# Side-chain swaps in a minibinder for acetolactate synthase

The target was acetolactate synthase from Gammaproteobacteria.

Target sequence: MTNNKHNETPVAHLSLICTSNSILLERLLQIVRYRGFQVLNMSSNDLDNGDTEVNFLVKGQAKLTTLKKSLETLIDVQQCYLTDDKAKLATLLEMGFSSMNNPFIGNSAQQQAVG

Starting binder: EIIELRGKNFTIKIDDKGNMSIQFYKGNVGRDAAEALKSLKEFVPENTPSPKAKKRAEQYYRALEVLASQ

Here is the predicted structure of the unmutated complex.
Amino acid sequence: MTNNKHNETPVAHLSLICTSNSILLERLLQIVRYRGFQVLNMSSNDLDNGDTEVNFLVKGQAKLTTLKKSLETLIDVQQCYLTDDKAKLATLLEMGFSSMNNPFIGNSAQQQAVG
Amino acid sequence: EIIELRGKNFTIKIDDKGNMSIQFYKGNVGRDAAEALKSLKEFVPENTPSPKAKKRAEQYYRALEVLASQ
């Protein structure tokens, strides 16, 4: 769908808990791009149980719920959390390149690592 | 502790535990992703701080190839 008069593209953060594998990020990004989103930031961190936490900051006009559901169809994606809350996004942007060690946990707490 | 690889429109951060992030300043432009891929491929073989960082970088190679292919 073409949206007229857009001079501002919404930004959202996705936090995913995934089964680790060598092609995980590739599969995730193929979906993100297919759904019409640009990636502004991505990170991946190991969790204590051997799974991988993946964080994306994305920009796009498409429906975020469609993106979330598409990502959730992957067998390796165990959890997918999404926020477009401006305050939360501002915190994530501030931390994304200077404090990369797991500040991006999708359930609102960095101590919520699966343990 | 944190290694930064900076390009014109991207920054890659790598720590000694294998965690990695990439930021694009102009959004996801295929050229910027290709340059990030080149930088990472040039850095990791000679300078990886751990086996985890090397394995993570290989995942990023594939991811950046997706972004670069537009």
């Amino acid at each position: 769908m073409t949206n007229n008069k857009h001079n501002e593209t919404p930004v959202a953060h996705l936090s995913l808990i995934c089964t680790s594998n060598s092609i995980l990020l590739e599969r995730l990004l193929q979906i993100v791009r297919y759904r019409g989103f640009q990636v502004l930031n991505m990170s991946s961190n190991d969790l204590d149980n051997g799974d991988t936490e993946v964080n994306f900051l994305v920009k796009g006009q498409a429906k975020l719920t469609t993106l979330k559901k598409s990502l959730e169809t992957l067998i390796d994606v165990q959890q997918c959390y999404l926020t477009d809350d401006k305050a939360k996004l501002a915190t994530l942007l501030e931390m994304g390149f200077s404090s990369m060690n797991n500040p991006f946990i999708g359930n609102s707490a960095q101590q919520q690592a699966v343990g | 502790e944190i290694i930064e690889l900076r390009g014109k429109n991207f920054t890659i951060k790598i720590d000694d535990k294998g965690n990695m992030s990439i930021q694009f300043y102009k959004g996801n432009v295929g050229r910027d992703a290709a340059e990030a891929l080149k930088s990472l491929k040039e850095f990791v073989p000679e300078n990886t701080p751990s086996p985890k960082a090397k394995k993570r970088a290989e995942q990023y190679y594939r991811a950046l190839e997706v972004l670069a292919s537009q």

All structures and binding effects here were computed, not measured experimentally.

## M20T and V66E

The binder's Met20, on strand 3, shared a backbone hydrogen bond with target Ser44, while Val66, on helix 2, rested against target Glu26, Leu29 and Gln30. Predicted affinity fell after these swaps.

Thr20 kept the backbone bond. Glu66 formed a salt bridge with target Arg33 but left Leu29 and sat near Glu26. Repulsion and lost packing may have outweighed the bridge, though neither swap was tried alone.

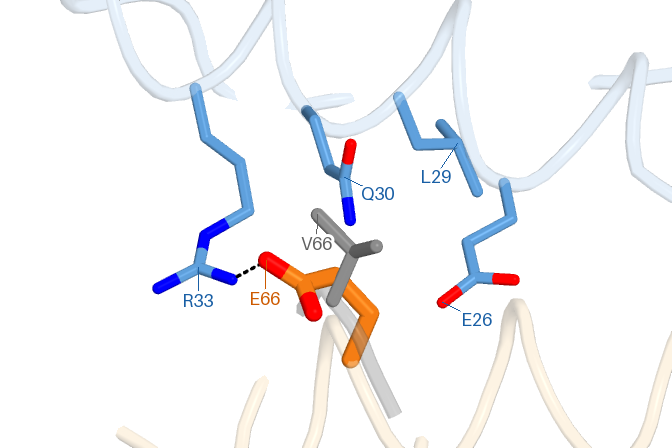
V66E beside target Glu26, Leu29, Gln30 and Arg33, with the old side chain gray, the new one orange and target residues blue. In every panel, a dashed line is a polar contact in that particular model; only those that persist from model to model count as bonds in the text.

## E4H

The binder's Glu4, on strand 1, had no lasting contact with the target. With E4H, affinity was expected to stay put.

His4 found no steady partner either, which probably explained the indifference. The starting design remained the running best.

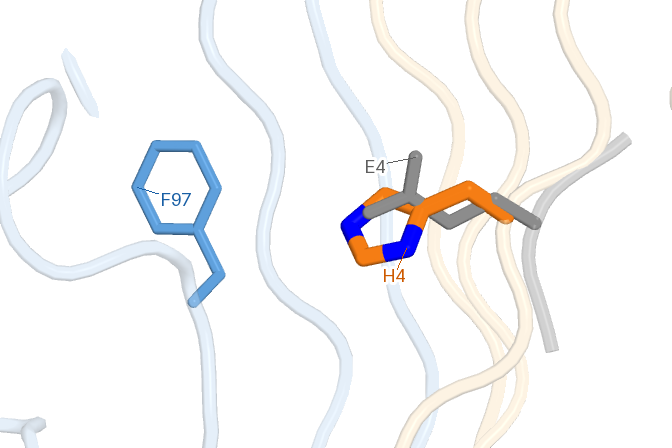
E4H with target Phe97.

## A63V and L67N

On binder helix 2, Ala63 touched target Leu25 and Leu29, and Leu67 also met Leu29. This candidate was predicted to underperform the running best by a wide margin.

Val63 additionally reached target Glu26 and Met42, and Asn67 hydrogen-bonded to Arg33. Despite these additions, crowding at 63 or a polar amide against greasy Leu29 could have spoiled the fit.

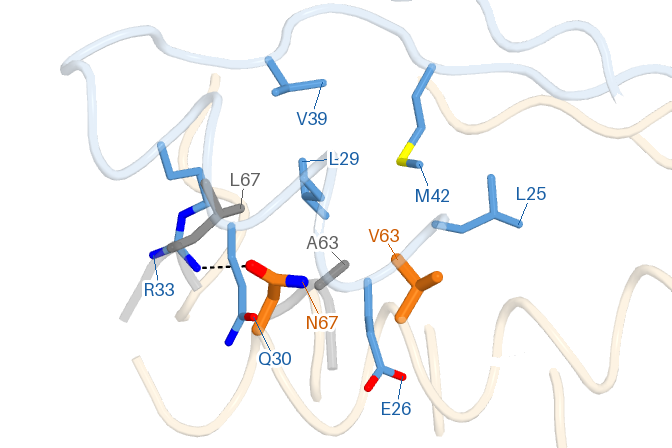
A63V and L67N among target Leu25, Glu26, Leu29, Arg33 and Met42.

## L64A and L67Y

The binder's Leu64 and Leu67 lay against target Met42 and Leu29, respectively. In the model, the swaps appeared to compromise binding severely.

The binder could not be placed reliably, so its contacts offered no explanation. Shrinking one leucine and enlarging the other may have disrupted the helix's hydrophobic face.

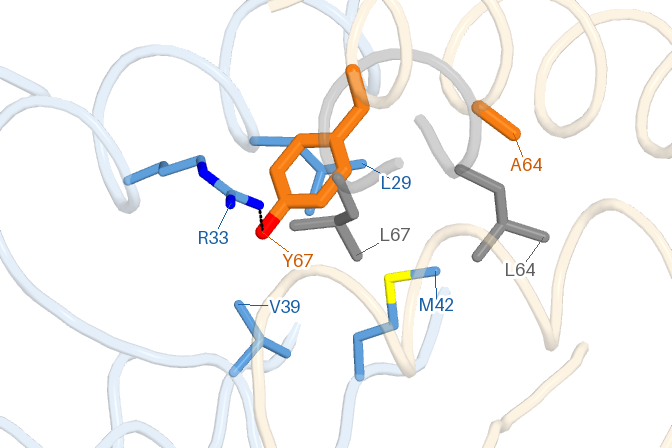
L64A and L67Y with target Leu29, Arg33, Val39 and Met42.

## Q59N

Gln59, on binder helix 2, touched target Ser22 and hydrogen-bonded to the backbone of Asn21. Computed affinity dropped after Q59N.

Asn59 touched target Ser22 and Leu25 but lacked that bond, and binder Arg56 lost its hydrogen bond to target Ser44. A side chain one carbon shorter probably reached this spot less well.

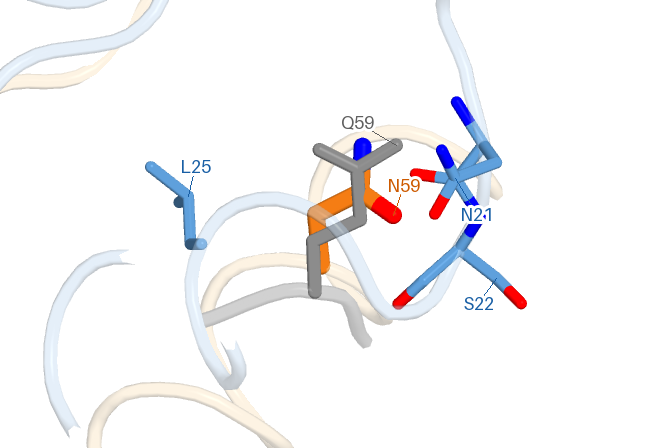
Q59N beside target Asn21, Ser22 and Leu25.

## G27Y

Gly27, in a binder loop, only grazed target Gln38. With tyrosine there, affinity was expected to decrease sharply.

The binder adopted a different pose, in which Tyr27 had no stable target contact. The loop may have been unable to accommodate a bulky ring in its original arrangement.

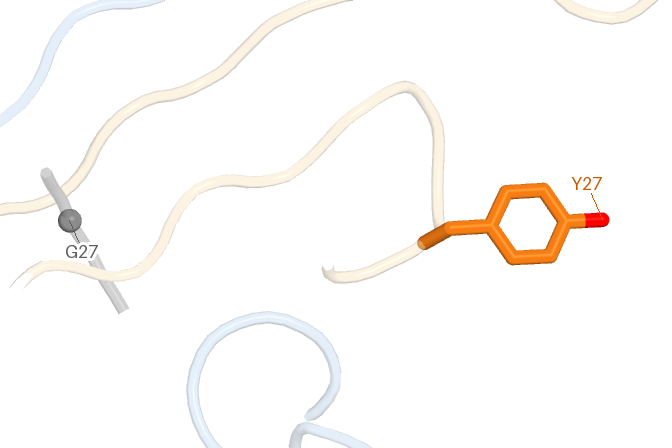
G27Y, with the old binder overlaid on the new pose and no target residue near enough to draw.

## Y60F

Tyr60, on binder helix 2, packed against target Leu25 and Met42 and hydrogen-bonded to the backbone of Ser44. The candidate bearing Y60F outperformed the running best in the prediction and took its place.

Phe60 kept both hydrophobic partners and settled against target Ser43 and Ser44, while binder Leu67 gained target Val39 and Met42. Burying a hydroxyl means stripping away its water, a cost the old hydrogen bond may not have repaid.

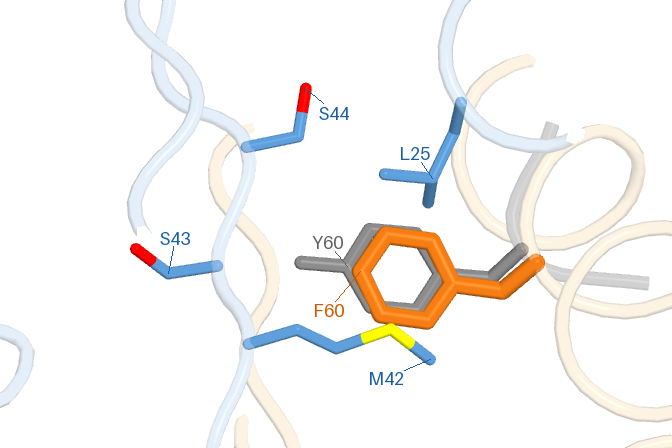
Y60F against target Leu25, Met42, Ser43 and Ser44.

## R56M

In the Y60F design, Arg56 on helix 2 hydrogen-bonded to target Ser44 and formed a salt bridge with Asp46. R56M appeared neutral for modelled binding and was not kept.

Met56 lay against Ser44 without either polar interaction, suggesting that those bonds added little net stability, as is common where water competes for them.

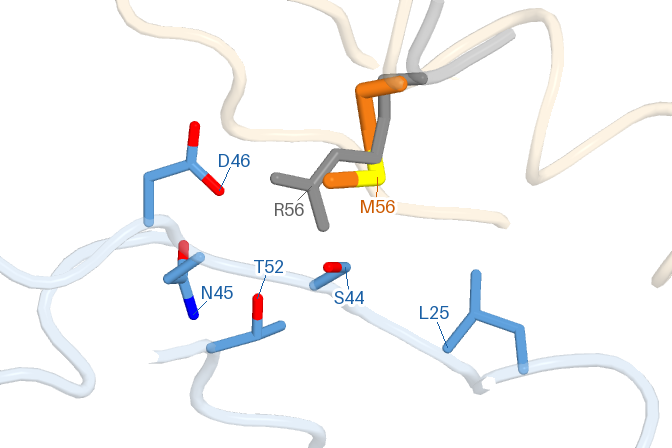
R56M near target Ser44, Asn45 and Asp46.

## D15S and N19L

The binder's Asp15 (strand 2) and Asn19 (strand 3) both touched target Phe97. Asn19 also met target Asn45 and hydrogen-bonded to Ser99 and the Asp46 backbone. Predicted affinity was reduced after the swaps.

Ser15 had no steady partner, Leu19 engaged only Asn45, and binder Ser21 also lost Phe97. A looser hold on that target loop was a plausible cause, but either swap could have been responsible.

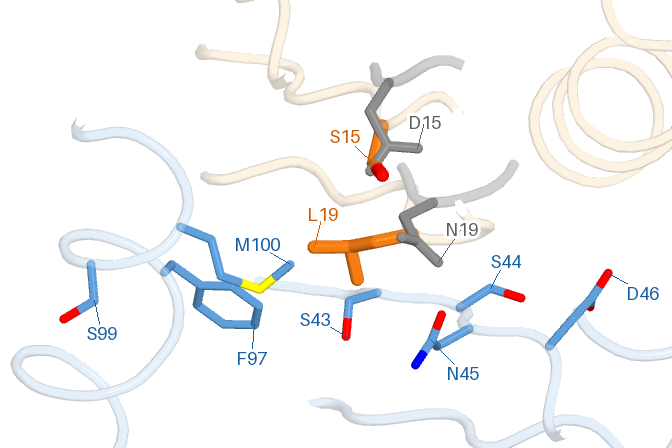
D15S and N19L near target Asn45, Asp46, Phe97 and Ser99.

## Q59G and R62N

In the running best, Gln59 touched target Ser22, and Arg62 touched target Glu26. These swaps were expected to decrease affinity.

Asn62 still met Glu26, but Gly59 merely brushed the target, and binder Arg56 lost target Ser44. Glycine and asparagine both favor helices less than the residues they replaced, so helix 2 may also have become less stable.

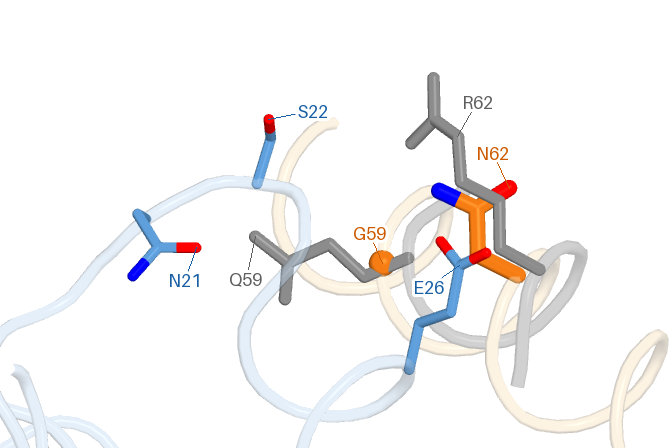
Q59G and R62N beside target Asn21, Ser22 and Glu26.

## A63I

The binder's Ala63 rested on target Leu25 in the running best. The candidate bearing A63I was predicted to bind less well.

Ile63 added target Glu26, Leu29 and Met42, yet the binder's strands lost contacts with target Met42 and Phe97. This single swap suggested that bulk at 63 disturbed the seating of the whole binder, consistent with the earlier valine candidate.

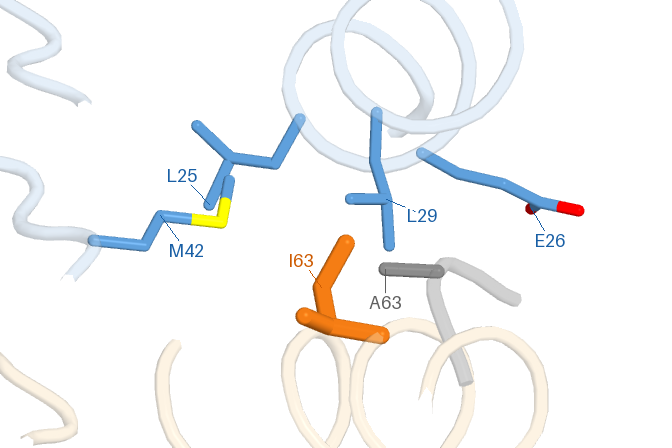
A63I among target Leu25, Glu26, Leu29 and Met42.

## I22M

Ile22, on binder strand 3, packed against target Met42 and shared a backbone hydrogen bond with it. I22M appeared to weaken computed binding.

Met22 preserved both interactions, but binder Lys13 and Ser21 lost target Phe97. A longer, unbranched side chain may have supported the strand less well.

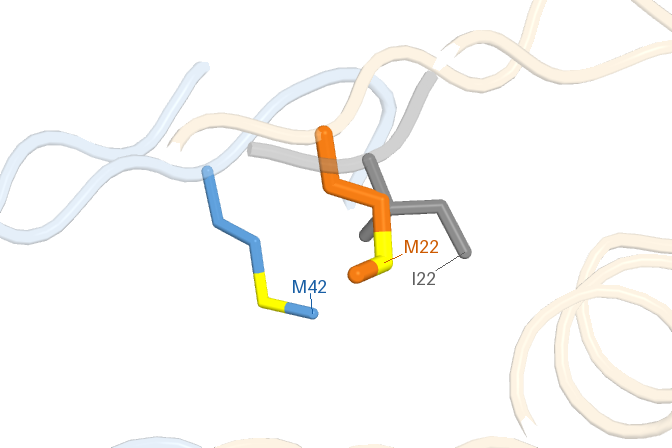
I22M beside target Met42.

## I22V and Q59E

The binder's Ile22 paired with target Met42, and Gln59 leaned on target Ser22. Predicted affinity improved after these swaps, and both joined Y60F in the running best.

Val22 and Glu59 kept the same partners, so contacts did not explain the gain. Valine retained isoleucine's strand-favoring beta branch, and glutamate retained glutamine's length, but neither could be credited separately.

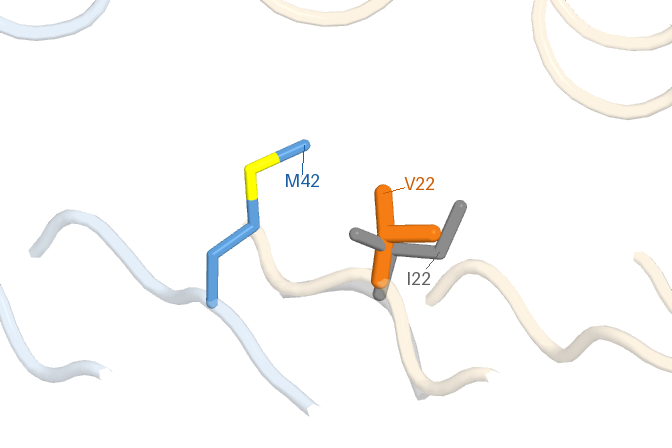
I22V beside target Met42.

## G27S and N28Q

The backbone of binder Gly27 now hydrogen-bonded to target Gln38, while its loop neighbor Asn28 had no regular partner. With these swaps, affinity was expected to hold steady, so the running best stayed.

Ser27 bonded to target Lys59 instead, and Gln28 remained unengaged. One hydrogen bond perhaps replaced another, with serine small enough to fit where tyrosine had not.

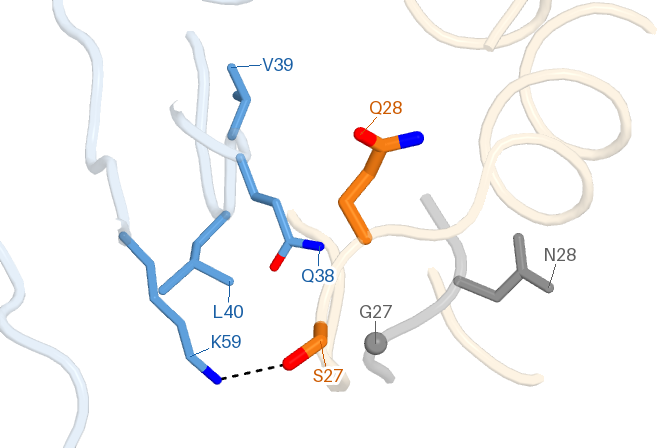
G27S and N28Q near target Gln38, Val39, Leu40 and Lys59.

## M20L and V29E

The binder's Met20 paired with the backbone of target Ser44, and Val29, on helix 1, touched target Gln38. This candidate performed like the running best in the model and was not carried forward.

Leu20 kept the pairing, which needed no side-chain atoms. Glu29 only skimmed Gln38, and binder Gly27 lost its bond there, suggesting that Gln38 was a minor anchor.

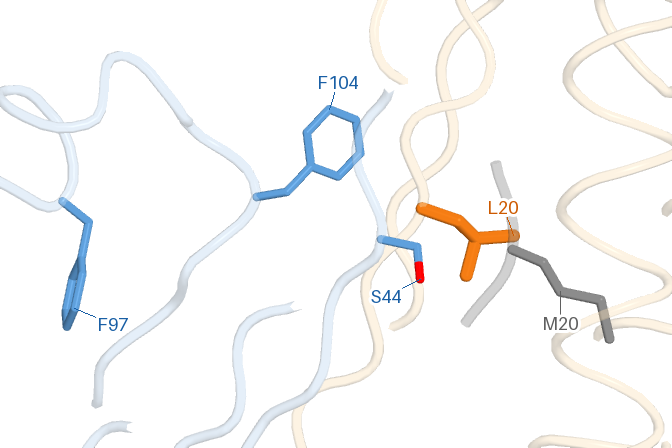
M20L with target Ser44, Phe97 and Phe104.

## D15E and A63E

The binder's Asp15 touched target Phe97, and Ala63 now nestled against target Leu25 and Met42. The swaps appeared to compromise predicted binding heavily.

Glu63 hydrogen-bonded to the backbone of target Glu26, but brought its charge near that residue's carboxylate while lying against Leu25 and Leu29. Binder positions 2, 13, 15 and 19 all lost Phe97. Crowding and repulsion at 63 seemed likely, though D15E may have contributed.

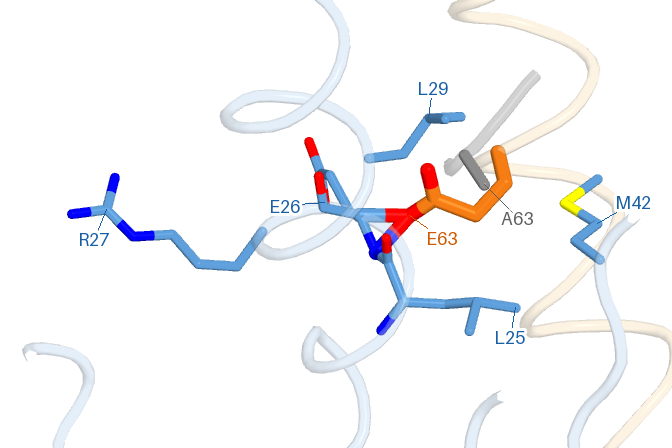
A63E among target Leu25, Glu26, Arg27, Leu29 and Met42.

## The design with I22V, Q59E and Y60F

The best design overall carried these three swaps. It was predicted to bind far better than the start, with a confidently modelled interface.

Final binder: EIIELRGKNFTIKIDDKGNMSVQFYKGNVGRDAAEALKSLKEFVPENTPSPKAKKRAEEFYRALEVLASQ

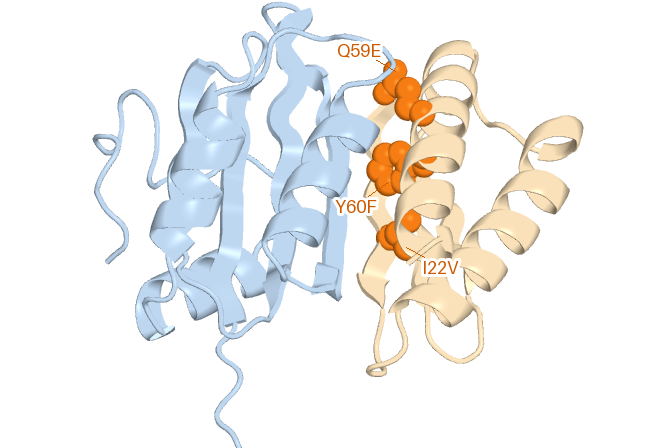
The final complex, with the target pale blue, the binder pale orange and the side chains changed by I22V, Q59E and Y60F as orange spheres.

## What this target wanted

The predictions favored a strand whose backbone, at binder positions 20, 22 and 24, paired with target Ser44, Met42 and Leu40, with a beta-branched residue at 22. Nearby, binder Ile2, Lys13, Asp15, Asn19 and Ser21 gathered around target Phe97.

They also favored a hydrophobic helix face over target Leu25, Leu29 and Met42: phenylalanine at 60, a small alanine at 63 and, on evidence from paired swaps only, leucines at 64 and 67 and valine at 66. Position 59 did best with the length of glutamine or glutamate, while 4 and 56 tolerated the swaps tried.

The predictions argued against bulk at 27 or 63, shortening 59 and, less certainly, acidic side chains at 63 or 66 beside target Glu26. A close nonpolar fit seemed to matter more than extra hydrogen bonds or salt bridges.